Scientist: The target is nitrogen regulatory protein P-II from Alphaproteobacteria: MKFKFITATINISMVDKVEQRLRKIAAPGLSVSNVQGYGAHKNFFQRDLMTTHARLQIYAPENRVAEIVDAIMDAGGTGSEDDGIVAVSSVDAVYRIGDKKEANAEEF

The starting binder is a nanobody: QLQLVESGGGLVQAGGSMRLSCAASGSIADKSVGWHRQAPGKQRELVAAIVSKIEYLTDSVKGRFTISRDNTKNTVYLQMNSLKVEDTAVYYCARYHPGDDGKTYWGQGTQVTVSS

Where is the site?

Colleague: It is mostly helical, covering target residues Arg21 to Ile25 and Glu62 to Asp74, with nearby strands and the chain ends. Structures and binding changes alike are computed for each variant, not measured. The starting nanobody has no reliable placement on the target. Numbering runs sequentially along each chain, not by an antibody scheme.

Scientist: What does p.Ser32Ile do in the binder's CDR1?

Colleague: Predicted binding is weaker. A small polar side chain becomes branched and hydrophobic, but neither version is placed reliably, so contacts cannot explain the drop. The start remains the working design.

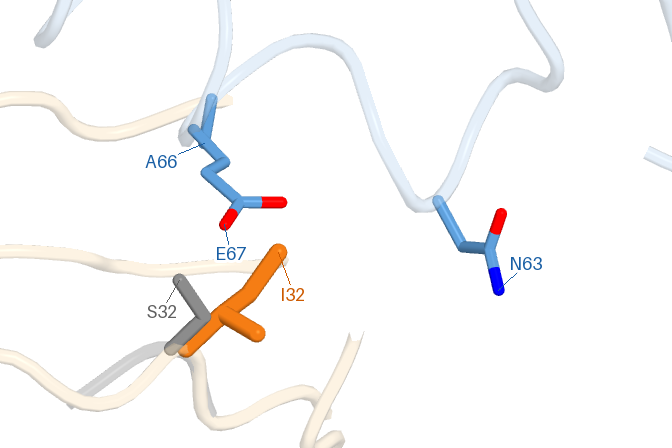
The p.Ser32Ile mutation near target Asn63, Ala66 and Glu67, with the old side chain gray, the new one orange and target residues blue. Each close-up shows one of several predicted models, with close polar atoms joined by dashes; some don't hold up in repeat predictions, and the text doesn't count them.

Scientist: And p.Asp100Glu in CDR3?

Colleague: Predicted binding is about the same. The acid grows by one methylene and the pose stays uncertain, so Asp100 is retained.

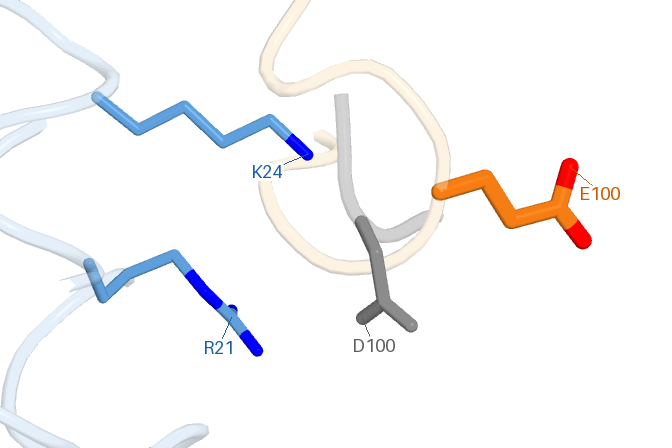
The p.Asp100Glu mutation with target Arg21 and Lys24.

Scientist: What about p.Tyr56Trp in CDR2?

Colleague: This variant has weaker predicted binding and is set aside. Tryptophan enlarges the ring system and lacks the hydroxyl, though without a dependable pose for either version the cause is unclear.

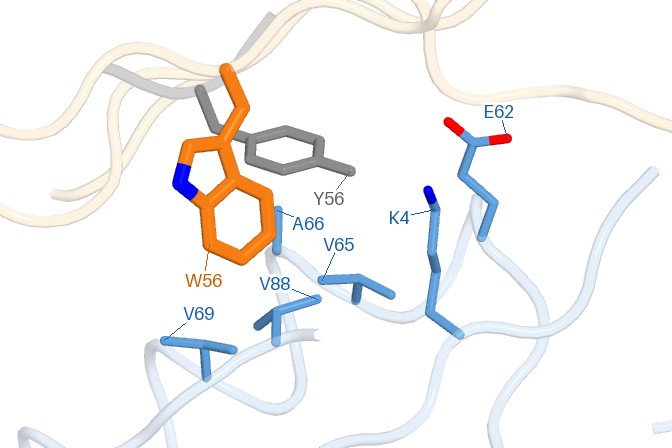
The p.Tyr56Trp mutation near target Glu62, Val65 and Val69.

Scientist: How does p.Pro98Ser in CDR3 fare?

Colleague: Predicted binding is stronger, and this becomes the working design. The nanobody now takes a definite position, with its Ser98 hydrogen bonding to target Asp70 and resting against target Asp74. Serine can donate hydrogen bonds to a carboxylate, which proline cannot, and it may also let the loop adjust.

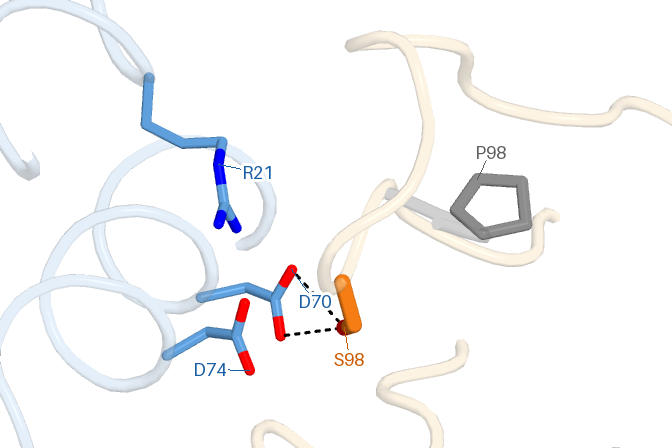
The p.Pro98Ser mutation with target Arg21, Asp70 and Asp74.

Scientist: On that background, what about p.Ser32Arg?

Colleague: Predicted binding is far weaker. Binder Ser32 lies against target Asp70 and hydrogen bonds to it, whereas the arginine variant has no reliable pose. Although its charge complements the acid, arginine is probably too large here. Serine stays.

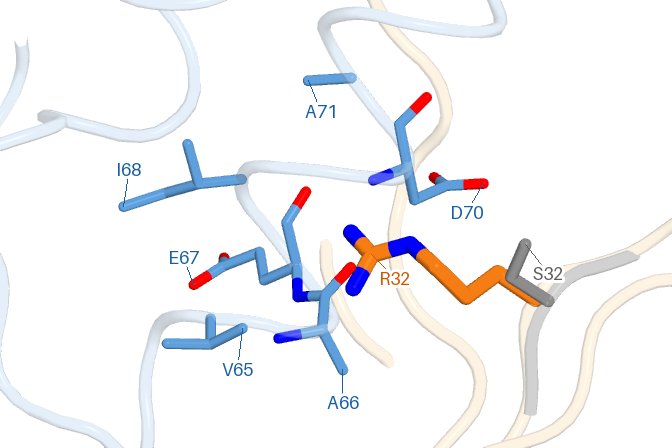
The p.Ser32Arg mutation near target Ala66, Glu67 and Asp70.

Scientist: What happens with p.Glu55Thr in CDR2?

Colleague: There is little change in predicted binding, and it is not kept. The modelled pose differs, but neither residue touches the target consistently.

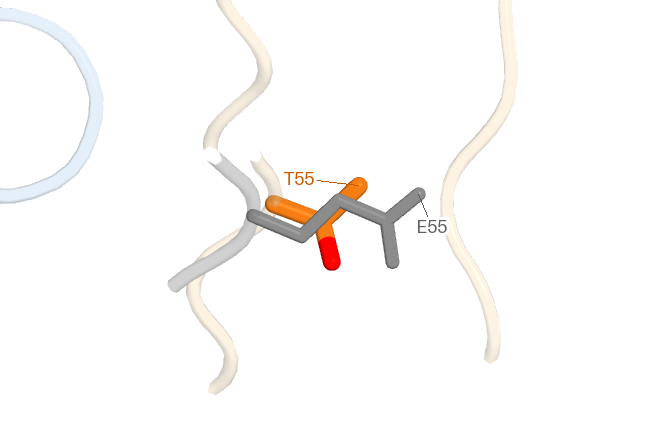
The p.Glu55Thr mutation, with no target residue close enough to draw.

Scientist: And next door, p.Ile54Gly?

Colleague: Predicted binding is far stronger, so Gly54 joins Ser98 in the working design. The isoleucine only grazes target Met73, and glycine makes no lasting contact. Elsewhere, binder Tyr56 now packs against target Glu62, and binder Thr58 trades packing on that glutamate for a hydrogen bond to it. Glycine may let CDR2 adopt a shape that seats these neighbours better.

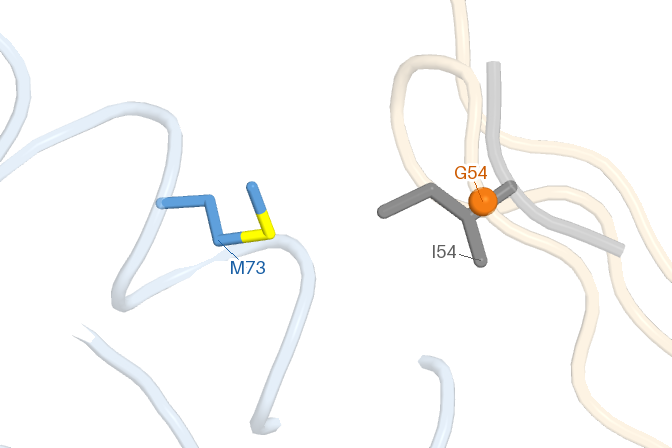
The p.Ile54Gly mutation with target Met73.

Scientist: What does p.Tyr96Asp do in CDR3?

Colleague: It makes predicted binding much weaker. Binder Tyr96 lies across target Ala66, Glu67 and Asp70, and with aspartate the placement becomes uncertain. Losing the broad ring and putting negative charge beside two acids probably both hurt.

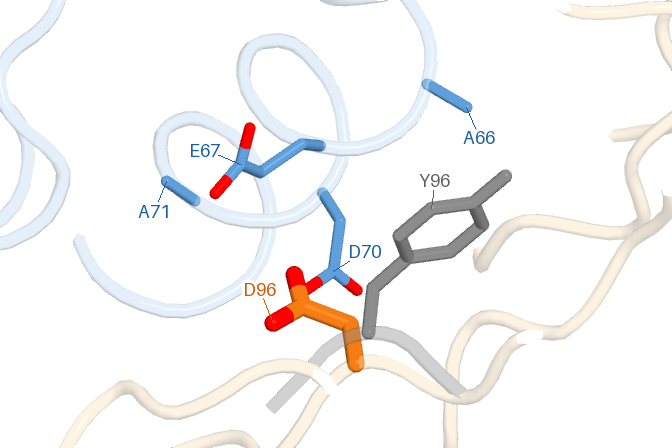
The p.Tyr96Asp mutation near target Ala66, Glu67 and Asp70.

Scientist: How about p.Tyr56Leu?

Colleague: Binding is predicted to be far weaker. Binder Tyr56 hydrogen bonds to target Glu62 and packs against both it and Val65, while the leucine variant has no dependable pose. Leucine is hydrophobic, but presumably cannot replace the tyrosine's reach and hydroxyl.

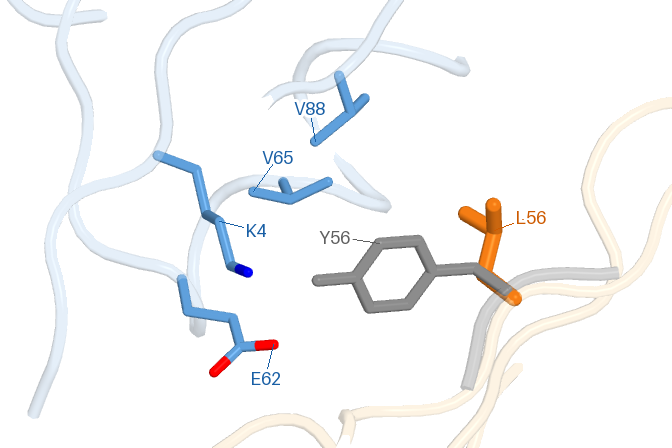
The p.Tyr56Leu mutation near target Glu62 and Val65.

Scientist: And p.Gly99Ala in CDR3?

Colleague: Predicted binding is much weaker. Binder Gly99 just brushes target Arg21, yet adding a methyl group leaves the complex poorly defined. So slight a contact explains little; the loop may need backbone angles that glycine adopts most easily.

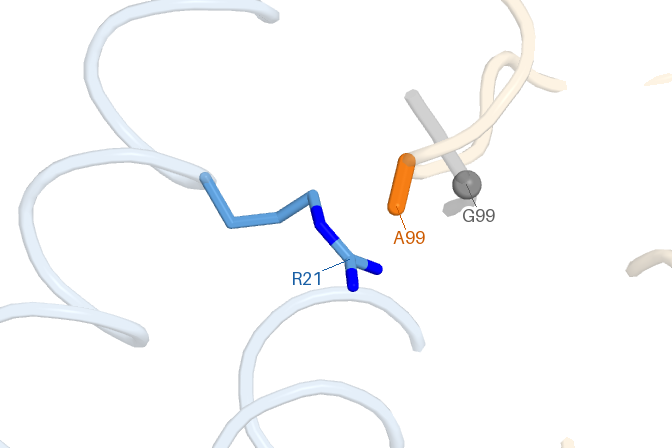
The p.Gly99Ala mutation with target Arg21.

Scientist: What comes of p.Val51Thr in CDR2?

Colleague: The result is far weaker predicted binding. Binder Val51 nestles against target Ala66, Val69 and Asp70, and the threonine variant cannot be placed with confidence. The two side chains are similar in shape, so the likely cost is burying a hydroxyl on a largely nonpolar patch.

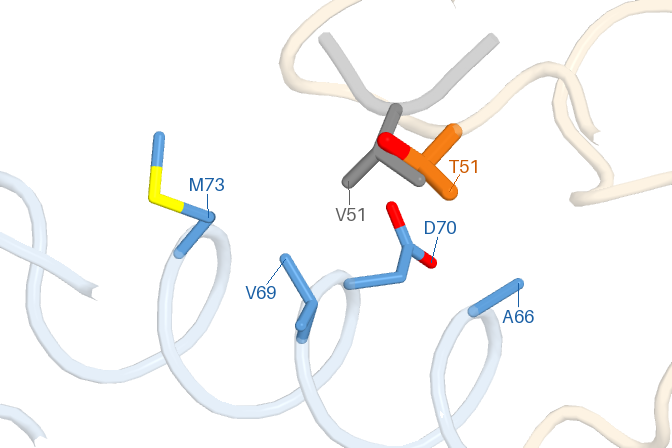
The p.Val51Thr mutation near target Ala66, Val69 and Asp70.

Scientist: What about p.Ala49Leu, also in CDR2?

Colleague: Predicted binding is much weaker here too. Binder Ala49 lightly touches target Ala66, and with leucine no clear pose emerges. The larger side chain may crowd the target helix or its own neighbours. The working design still carries only Gly54 and Ser98 as changes.

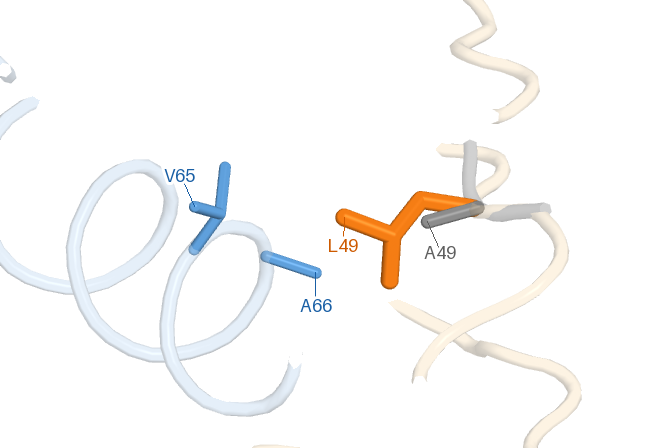
The p.Ala49Leu mutation with target Val65 and Ala66.

Scientist: How does p.Asp100Gln fare?

Colleague: It gives far weaker predicted binding. Binder Asp100 has a backbone hydrogen bond with target Lys24, and the glutamine variant lacks a reliable pose. A backbone bond does not itself explain a side chain preference. Negative charge near the lysine may matter, which would fit the neutral result for glutamate, though that comparison involves uncertain poses.

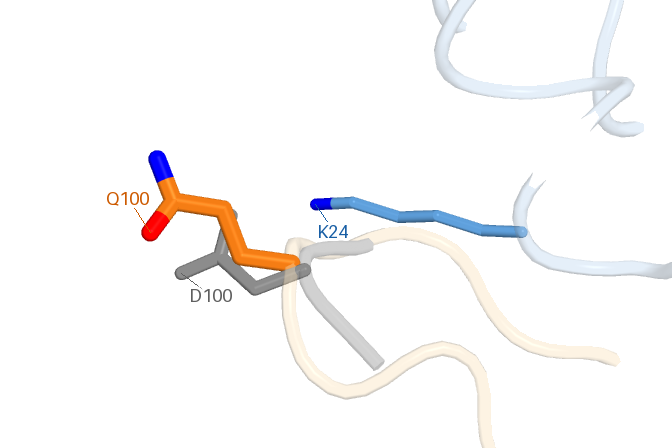
The p.Asp100Gln mutation with target Lys24.

Scientist: And p.Ser52Gly in CDR2?

Colleague: Predicted binding is stronger, and Gly52 enters the working design. Serine packs against target Met73, whereas glycine only skims it, and a salt bridge between binder Asp59 and target Lys2 disappears. These losses do not explain the gain; extra freedom in the CDR2 turn is one possibility.

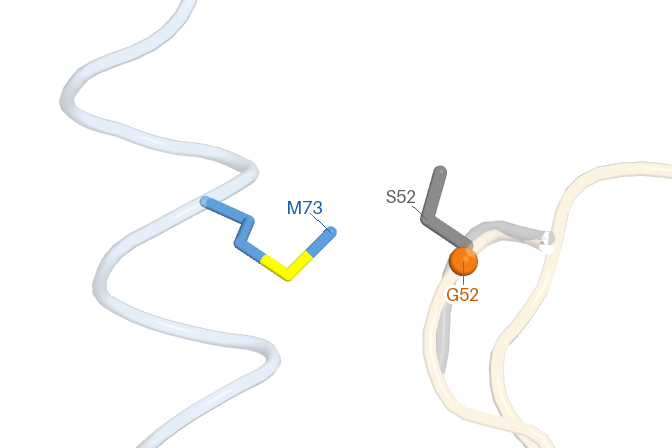
The p.Ser52Gly mutation with target Met73.

Scientist: What does p.Tyr96Met do?

Colleague: Predicted binding becomes far weaker. The tyrosine's packing on target Ala66, Glu67 and Asp70 gives way to an uncertain pose. Methionine is uncharged, so together with the aspartate variant this suggests that the tyrosine's flat ring matters in itself.

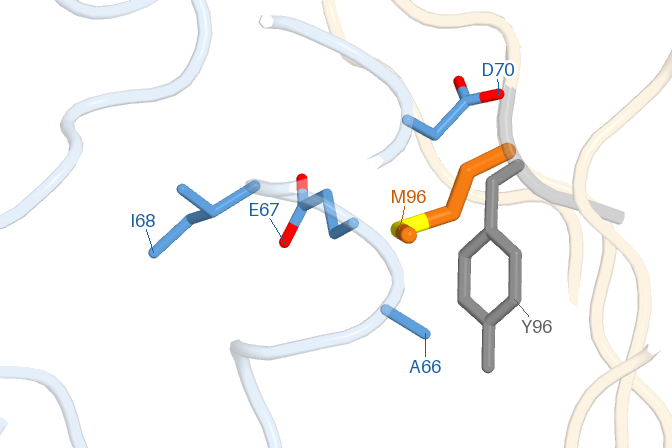
The p.Tyr96Met mutation near target Ala66, Glu67 and Asp70.

Scientist: What about p.Glu55Thr in the present working design?

Colleague: Predicted binding is again essentially unchanged. Neither residue holds a contact with the target, which probably explains the tolerance. Glutamate stays.

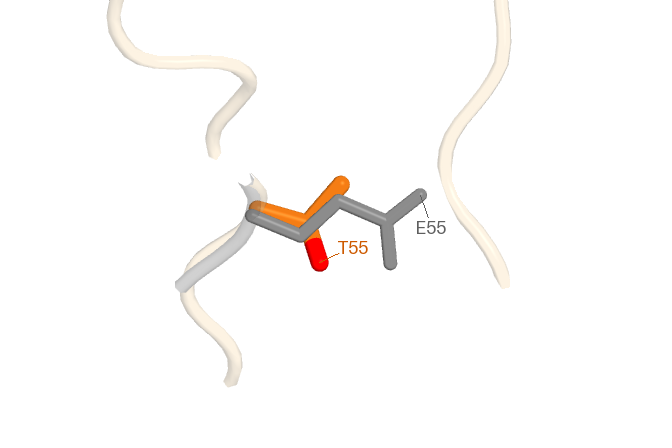
The p.Glu55Thr mutation, with no target residue near enough to show.

Scientist: How about p.Ser32Gly?

Colleague: It leaves predicted binding about level and is not carried forward. Serine's packing and hydrogen bond with target Asp70 are replaced by a backbone hydrogen bond to the same residue, and binder Asp59 regains its salt bridge with target Lys2. Set beside isoleucine and arginine, this suggests that small size matters more than the hydroxyl.

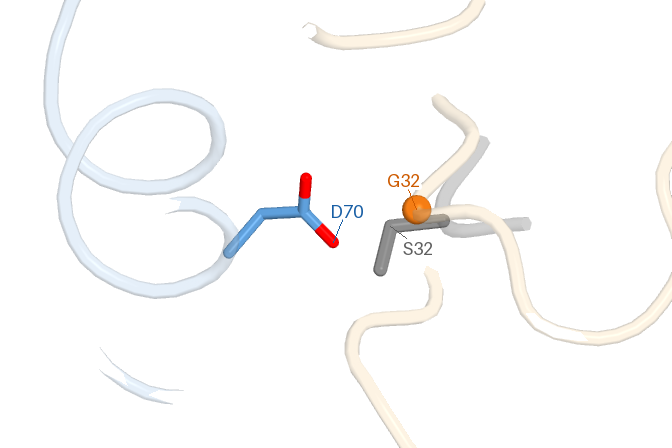
The p.Ser32Gly mutation with target Asp70.

Scientist: And p.Tyr56Lys?

Colleague: Predicted binding is far weaker. Tyrosine hydrogen bonds to target Glu62 and lies against it and Val65, while the lysine variant has no trustworthy placement. Lysine could in principle pair with the glutamate, but the position seems to favor a rigid ring tipped with a hydroxyl, which tryptophan and leucine also fail to supply.

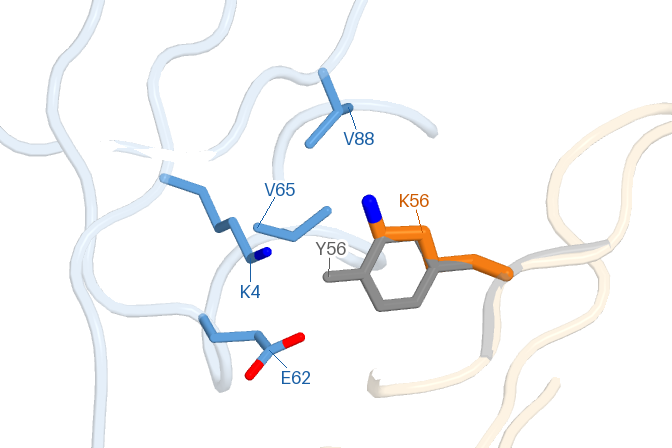
The p.Tyr56Lys mutation near target Glu62 and Val65.

Scientist: Which variant ranks highest overall?

Colleague: The one combining p.Ser52Gly, p.Ile54Gly and p.Pro98Ser. Its predicted binding is far stronger than the start's, and its interface is modelled with confidence. Its sequence is: QLQLVESGGGLVQAGGSMRLSCAASGSIADKSVGWHRQAPGKQRELVAAIVGKGEYLTDSVKGRFTISRDNTKNTVYLQMNSLKVEDTAVYYCARYHSGDDGKTYWGQGTQVTVSS

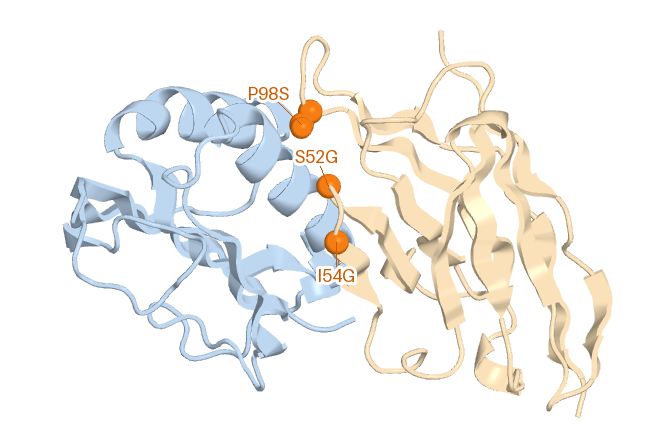
The final complex, with the target pale blue, the binder pale orange and the side chains that differ from the start as orange spheres.

Scientist: So what does this target want from a binder?

Colleague: The predictions favor neutral hydrogen bond donors and close packing along its acidic helix. Binder Ser32 and Ser98 bond to target Asp70, and binder Tyr56 and Thr58 to target Glu62. Binder Val51 and Tyr96 cover the surface around target Ala66, while binder Asp100 meets target Lys24. The nanobody framework also contributes, though no variant tests it: His36 and Arg44 contact target Asn63, Leu46 contacts target Ala66, and Gln43 contacts target Met1 and Glu106.

On the binder, the predictions favor tyrosine at 56 and 96, nonpolar valine at 51, serine at 98 and probably an acid at 100. They prefer small residues at 32 and 49 and glycine at 52, 54 and 99, while 55 accepts either glutamate or threonine. They argue against adding bulk at the small positions, making 51 polar, or replacing either tyrosine. A positive charge at 32 or 56 also gives much weaker predicted binding, even though both positions face an acid.